The target was a bacterial acyl carrier protein.

Target sequence: MTKEEVLGKVVEILKKYSKADVAEDAIKMETTILDDLKVNSARLVDIVLDFEDTFDIEVEDDDADKVRTVGDGVELILAKI

Starting antibody Fv, with heavy (H:) and light (L:) chains each numbered sequentially: VH: QVQLQESGPGLVKPSETLSLTCTVSGFSVSYGFWHWVRQAPGKGLEWLGVIQGGVSTIYNTPFTSRLTISVDTSKNQFSLKLSSVTAADTAVYYCARDGFGIGFHWGQGTLVTVSS VL: EIVLTQSPDFQSVTPKEKVTITCRASQSVENYLHWYQQKPDQSPKLLIKHASELVSGIPSRFSGSGSGTDFTLTINSLEAEDAATYYCQQNNDWPVTFGQGTKLEIK

Predicted structure:
């Protein structure tokens, strides 16, 4: 999968859990999960499960804790594919 | 395995700044969710705020003008500063980690008394 | 802000009895509801996560149930060491909030 294809799917997943009223085309690699998307820590479990399902990968808790931005999520997935 | 230890002055004068540090071992403070919670004597638990990865913060609404949470990665610590304190800020202060959003693992707590 | 209301505030109990504590949320928290035990002069200790998942090392006499707005912590056969204050906590939405606490004492 290309970086752009991964980004598109990551944005789709993160939008599902975002409390923010943000258009999908406004979400960039530098977009923060906590401040910009208003995702709380409880949603990280659900997000990780969706990443694992969507990309057929395993994500460890320590890896998930390192995700602060959309771009961090994309790079984590690219390292695991 | 992750351990948290609060430290700081036990007595703070009214109108001054309460300053506490949480020393973290077993995990990098640069990652994860790091919280401050307090408990006034004989009262319940009050969430103050969180810092994620040293860069993103959310503060509970009553504290947004007085509270700063920050990270010192070189010492693997995160800190709380609460300005303009009054006797109402007297409490046991806890630091906590919310690993992967599944509940808090707490430090031992430190009592801070605000008194003349 | 999601308000959590516990019942009862206080209960005096006899060892070996079953104890039930409830937590009601002002709006749905799904299963993002956790239970803590706090003994005098100690920090809170996580007992149950995600409404019903027993934390490793916690005795099996503790159990949790519920989802949405109504949750229950059960101690199936109370032991003297279970005398403590119990809190529910939600992290479904910011800010994180706690119930007011339920204090258990041994008769």
């Amino acid at each position: 999968m290309t970086k752009e294809e991964v980004l598109g799917k990551v944005v789709e997943i993160l939008k599902k859990y975002s409390k923010a009223d943000v258009a999908e085309d406004a979400i960039k690699m530098e977009t923060t999960i906590l401040d910009d998307l208003k995702v709380n820590s409880a949603r990280l479990v659900d997000i990780v499960l969706d990443f694992e399902d969507t990309f057929d990968i395993e994500v460890e808790d320590d890896d998930a804790d390192k995700v602060r931005t959309v771009g961090d999520g994309v790079e984590l997935i690219l390292a695991k594919i | 395995q992750v351990q948290l230890q609060e430290s700081g002055p036990g007595l703070v004068k009214p109108s001054e700044t309460l300053s506490l540090t949480c020393t973290v071992s077993g995990f990098s403070v640069s990652y994860g969710f790091w919280h401050w919670v307090r408990q006034a004597p004989g009262k319940g638990l009050e969430w103050l705020g969180v810092i994620q990865g040293g860069v993103s913060t959310i503060y509970n609404t009553p504290f947004t003008s007085r509270l700063t949470i920050s990270v010192d990665t070189s010492k693997n610590q995160f800190s709380l500063k609460l300005s303009s304190v009054t006797a109402a800020d007297t409490a046991v202060y806890y630091c906590a980690r919310d690993g992967f959003g599944i509940g808090f693992h707490w430090g031992q707590g430190t009592l801070v008394t605000v008194s003349s | 802000e999601i308000v959590l209301t516990q019942s009862p505030d206080f209960q005096s109990v006899t060892p070996k009895e079953k104890v039930t504590i409830t937590c009601r949320a002002s709006q749905s928290v799904e299963n993002y509801l956790h239970w803590y035990q706090q003994k005098p002069d100690q920090s809170p200790k996580l007992l149950i996560k995600h409404a019903s998942e027993l934390v490793s090392g916690i005795p099996s006499r503790f159990s949790g149930s519920g989802s949405g707005t109504d949750f229950t912590l059960t101690i199936n056969s109370l032991e003297a060491e279970d005398a403590a204050t119990y809190y529910c906590q939600q992290n479904n939405d910011w800010p994180v909030t706690f119930g007011q606490g339920t204090k258990l004492e041994i008769k």

All structures and binding changes described here were computed predictions, not laboratory measurements.

Following H:S56R in CDR-H2, the predicted complex was far less stable than that of the starting design. H:Ser56 had rested against the target's Leu34 and Asp35 and hydrogen-bonded to the latter. The arginine variant could not be placed reliably, so its length may have outweighed any attraction to Asp35.

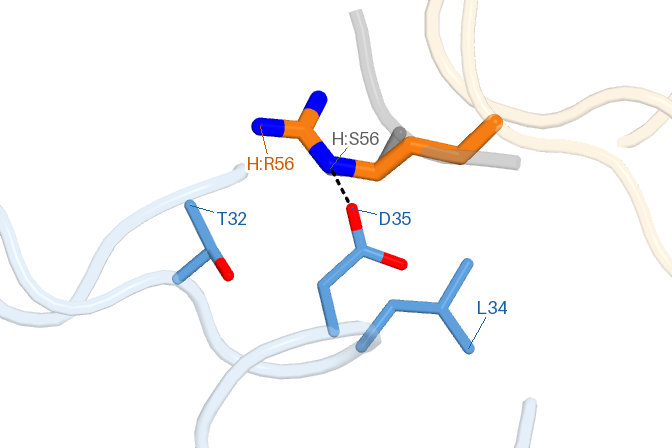
H:S56R, with the old side chain in gray, the new one in orange and target Thr32, Leu34 and Asp35 in blue. Here and below, any dashes link polar atoms that lie close in one sampled model; some don't hold up in repeat predictions, and the text doesn't count them.

The next step, L:N91H in CDR-L3, brought essentially no predicted change from the running best. Histidine kept the asparagine's contact with target Ala42 and added hydrogen bonds to Ser41 and, through its backbone, Asn40. Despite these and other new contacts, the edit was not kept.

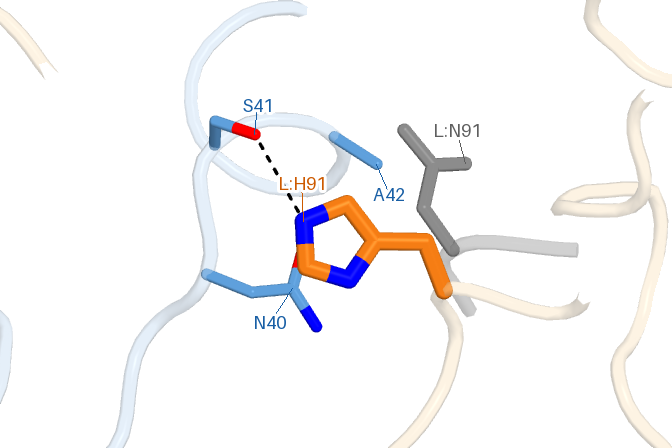
L:N91H beside target Asn40, Ser41 and Ala42.

Once L:W94Q was made in CDR-L3, the modelled interaction was about as strong as before. Tryptophan had touched target Leu34 and Asn40, whereas glutamine kept only Asn40, and H:Val55 newly met target Arg68. The large ring seemed dispensable, but with nothing gained it stayed.

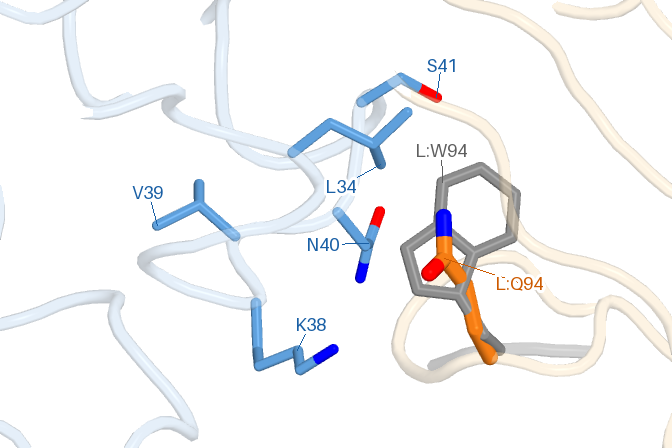
L:W94Q with target Leu34, Lys38 and Asn40.

In the H:Q52Y variant, predicted binding was weaker than in the running best. The CDR-H2 glutamine had lain against target Leu34 and hydrogen-bonded to the backbone of Val67. Tyrosine gave no dependable pose; its rigid ring probably could not reproduce the amide's bond.

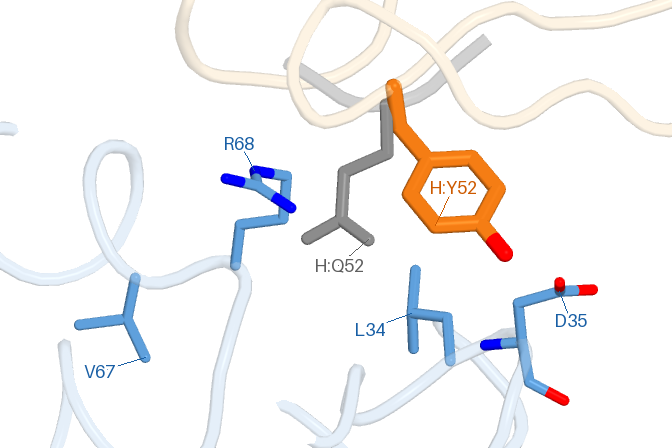
H:Q52Y near target Leu34, Asp35, Val67 and Arg68.

H:G32K in CDR-H1 was expected to lower affinity for the target. Glycine had formed a backbone-to-backbone hydrogen bond with target Asp65. Lysine offered a complementary charge, but its long side chain may not have fitted so close an approach. The variant's placement remained uncertain.

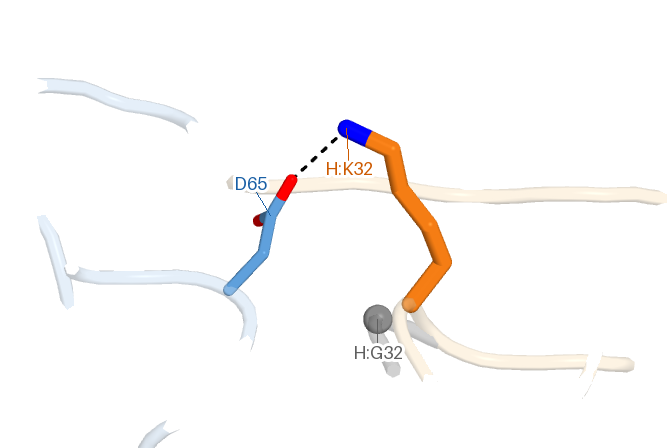
H:G32K beside target Asp65.

Following H:F33S in CDR-H1, the modelled complex was less stable. Phenylalanine had covered Leu34, Ser41 and Leu44 on the target's helices. No trustworthy pose emerged for serine, but a small polar group would plausibly leave both leucines poorly covered.

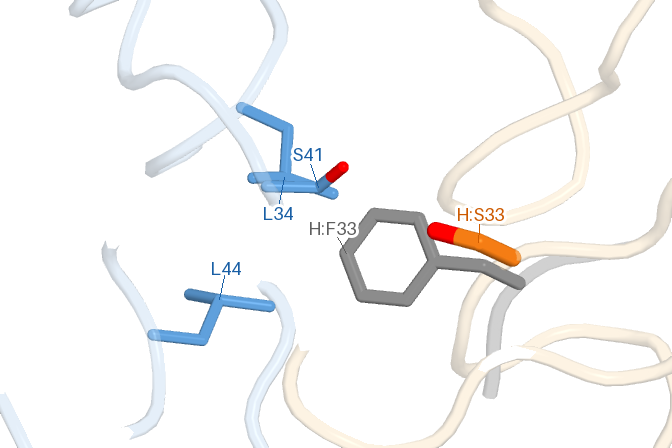
H:F33S with target Leu34, Ser41 and Leu44.

H:Y31R, also in CDR-H1, was a predicted regression from the running best. Tyrosine had leaned on target Lys66. Arginine may have been repelled by that lysine, although the model was too uncertain to show its contacts.

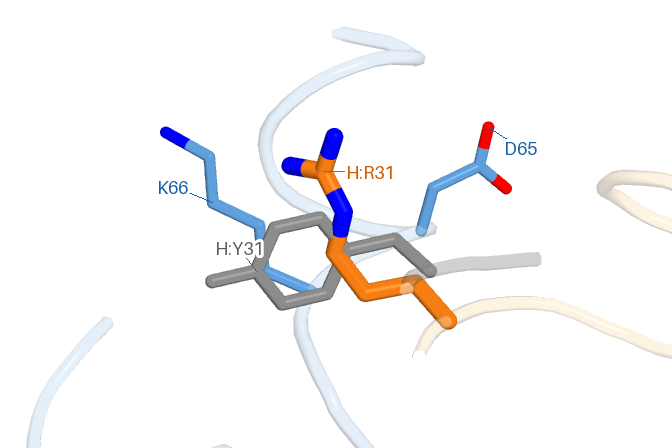
H:Y31R near target Asp65 and Lys66.

Once H:S56E was made, the computed interaction was undermined. Glutamate, which could not be positioned with confidence, would bring a negative charge to where serine had bonded to target Asp35. Since arginine had also fared badly, size was a likelier common cause than charge.

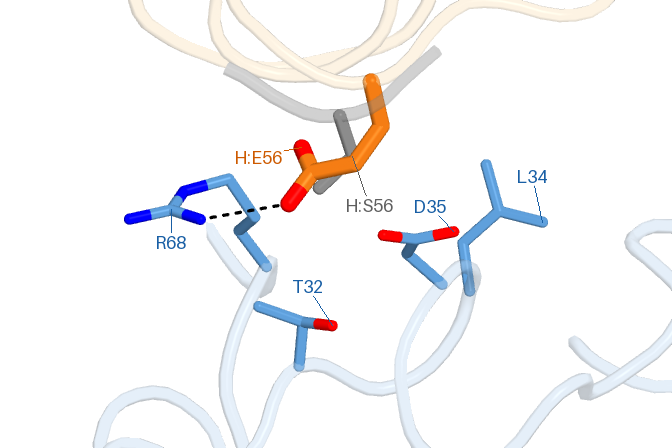
H:S56E with target Thr32, Leu34, Asp35 and Arg68.

In the H:Q52I variant, predicted binding was far weaker than in the running best. No reliable structure resulted, but isoleucine's side chain cannot make glutamine's hydrogen bond to target Val67. Together with the tyrosine result, this suggested that hydrophobic bulk near Leu34 was no substitute for a flexible amide.

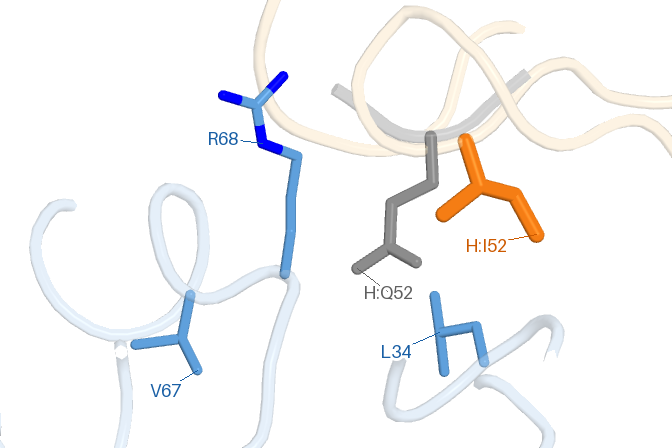
H:Q52I beside target Leu34, Val67 and Arg68.

L:Y32W in CDR-L1 was expected to raise affinity, and this variant replaced the starting design as the running best. Tyrosine had contacted target Ala42 and Arg43 and hydrogen-bonded to Asp46. Tryptophan gave up that bond and lay over Ala42 and Val45, a nonpolar helix surface that probably suited the broader ring. Other shifts may have contributed: H:Val50 reached target Leu34, H:Val55 met Arg68 and the L:Asn92 backbone bonded to Arg43, while H:Phe33 lost Leu44.

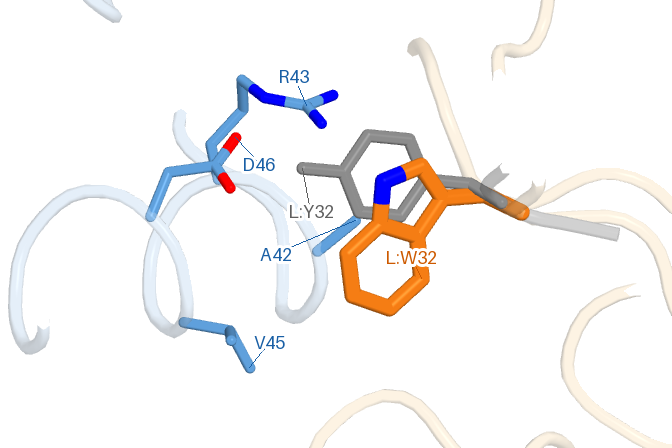
L:Y32W with target Ala42, Arg43, Val45 and Asp46.

Following H:F27Y in CDR-H1, the predicted complex was more stable, and the edit was carried forward with L:Y32W. Tyrosine preserved phenylalanine's contact with target Asp65 and added a hydrogen bond to it. A hydroxyl donor within reach of a carboxylate was the likely source of the gain.

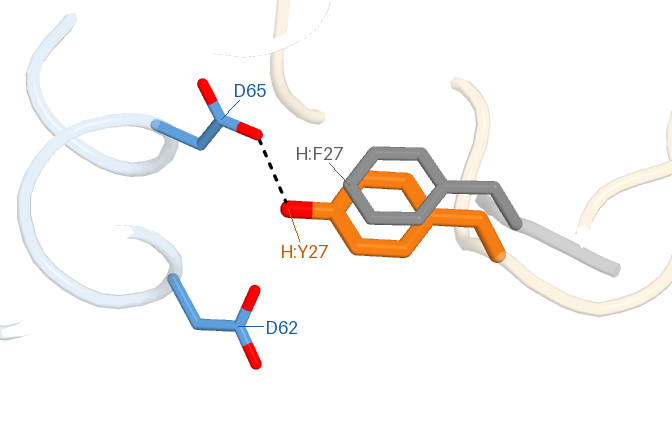
H:F27Y near target Asp62 and Asp65.

L:D93Y in CDR-L3 was a large predicted regression from the running best. Aspartate had formed a salt bridge with Lys19 in a target loop. Tyrosine still touched the lysine but could not pair with its charge, which probably explained the loss. H:Ser56 also slipped away from target Leu34.

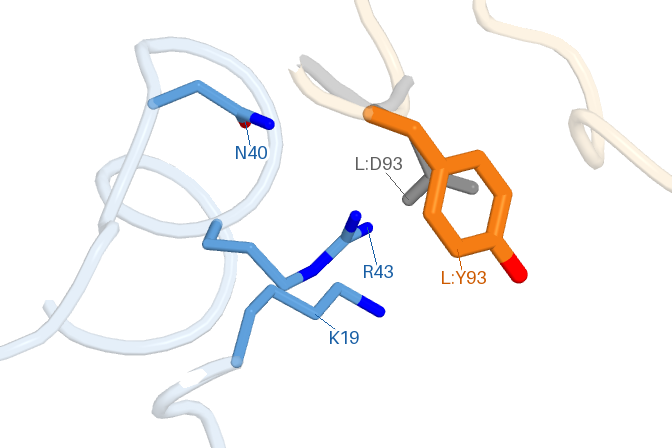
L:D93Y with target Lys19, Asn40 and Arg43.

Once H:F100P was made in CDR-H3, the modelled interaction was strengthened, and the edit joined the running best. Phenylalanine had spread across target Leu44, Val45, Val48, Asp61 and Ala64, while proline retained only Leu44. The contacts did not explain the gain. Proline may have steadied the loop or relieved crowding.

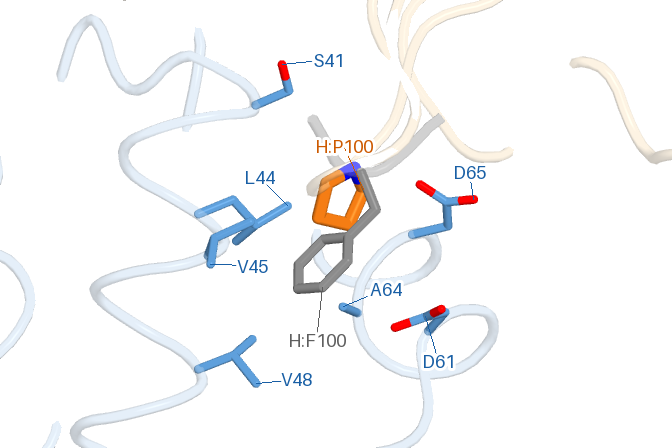
H:F100P with target Leu44, Val45, Val48, Asp61 and Ala64.

In the H:S30A variant, predicted binding was about as strong as in the running best. The CDR-H1 serine had only grazed target Arg68, and alanine made a backbone hydrogen bond to it. The hydroxyl apparently mattered little, and the edit was not retained.

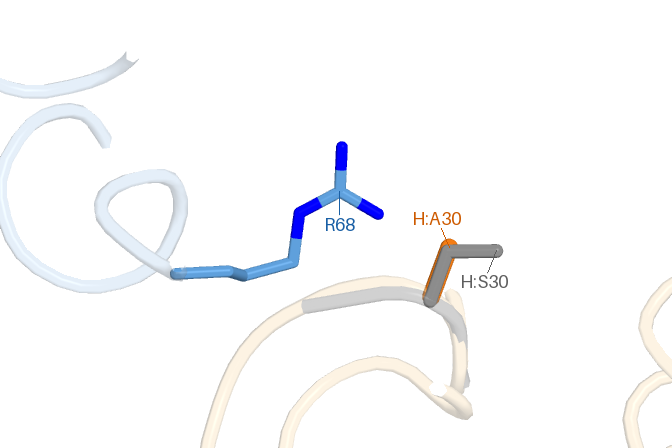
H:S30A beside target Arg68.

H:P100D was expected to lower affinity sharply. Aspartate lost proline's contact with target Leu44 and scarcely reached Val45. A charge beside this hydrophobic patch, with acidic Asp61 and Asp65 nearby, was probably costly, as any loss of loop rigidity may have been. Proline stayed.

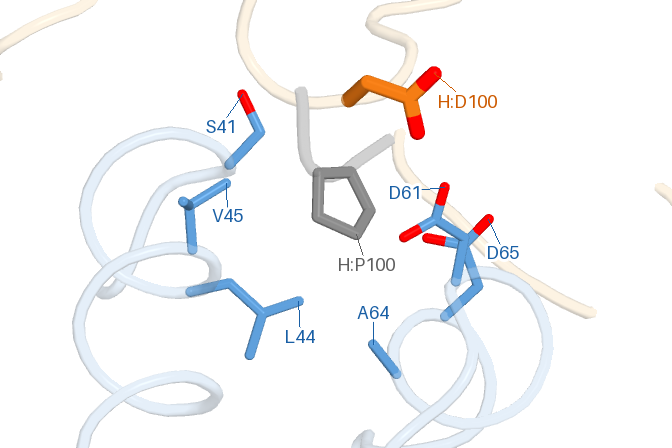
H:P100D near target Leu44, Val45, Asp61 and Asp65.

Following H:G53S in CDR-H2, the computed complex was less stable. Both residues made only glancing contact with target Arg68. Elsewhere, H:Val55 gained target Thr32 and H:Tyr27 lost its packing against Asp65, hinting that the added side chain disturbed the neighbouring loops.

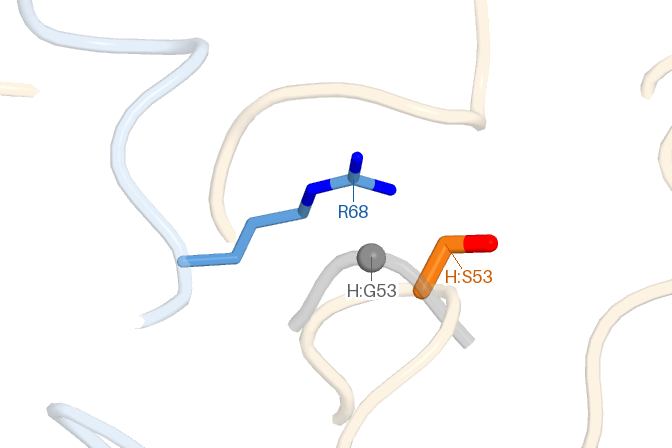
H:G53S beside target Arg68.

H:T57V in CDR-H2 brought no appreciable predicted change from the running best and was not kept. Threonine and the similarly shaped valine both merely brushed target Leu34 and Asp35, consistent with a peripheral position.

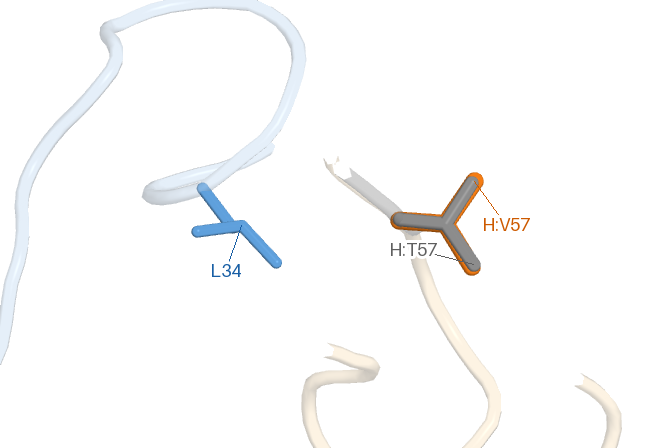
H:T57V near target Leu34.

Once H:G32N was made, the predicted interaction was preserved much as in the running best. Asparagine kept the backbone bond to target Asp65 and added packing and another hydrogen bond there, while H:Pro100 reached Ala64 and Asp65. The position thus accepted a shorter, neutral side chain where it had not accepted lysine, but without benefit, so glycine remained.

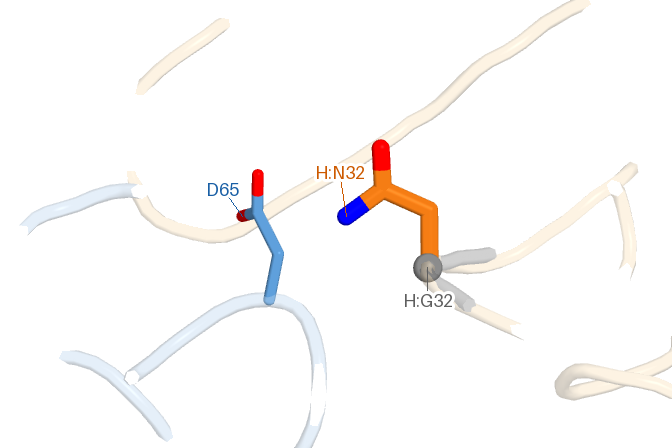
H:G32N beside target Asp65.

The best design overall combined L:Y32W, H:F27Y and H:F100P, and was predicted to bind far better than the starting design, with a confidently modelled interface.

Its sequence: VH: QVQLQESGPGLVKPSETLSLTCTVSGYSVSYGFWHWVRQAPGKGLEWLGVIQGGVSTIYNTPFTSRLTISVDTSKNQFSLKLSSVTAADTAVYYCARDGPGIGFHWGQGTLVTVSS VL: EIVLTQSPDFQSVTPKEKVTITCRASQSVENWLHWYQQKPDQSPKLLIKHASELVSGIPSRFSGSGSGTDFTLTINSLEAEDAATYYCQQNNDWPVTFGQGTKLEIK

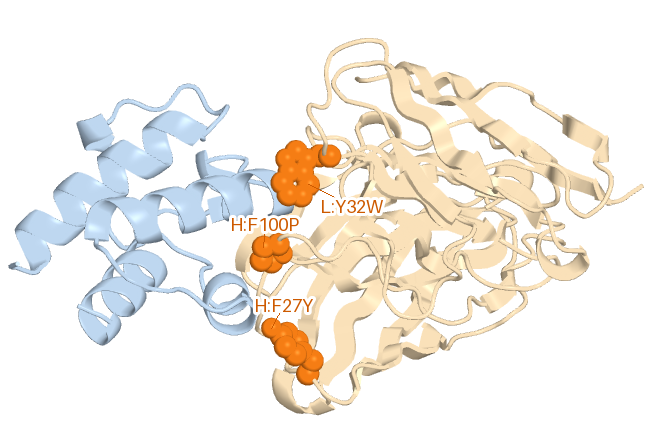
The whole final complex, with the target in pale blue, the binder in pale orange and the side chains that differ from the start as orange spheres.

The predictions favored nonpolar cover for the target's helices: tryptophan at L:32 over Ala42 and Val45, phenylalanine at H:33 over Leu34 and Leu44 (a contact present again in the final model), and proline at H:100 against Leu44. Around that cover they favored well-matched polar partners, namely glutamine at H:52 for the backbone of target Val67, aspartate at L:93 for Lys19, and tyrosine at H:27 for Asp65, which the H:32 backbone also engaged. Salt bridges from H:Arg97 to target Asp65 and from L:Glu30 to Arg43 persisted in the final model, as did the hydrogen bond from H:Asp98 to Ser41, but no edit tested them.

The predictions also favored keeping H:53 as glycine, H:56 small and H:31 as tyrosine. They disfavored long charged side chains at H:31, H:32 and H:56, aspartate at H:100, serine at H:33, and replacing the amide at H:52 or the charge at L:93 with hydrophobic bulk. H:30, H:57, L:91 and L:94 each tolerated the one alternative tried. Extra contacts alone were a poor guide, since several edits added them with no predicted gain, whereas proline at H:100 improved the design with fewer.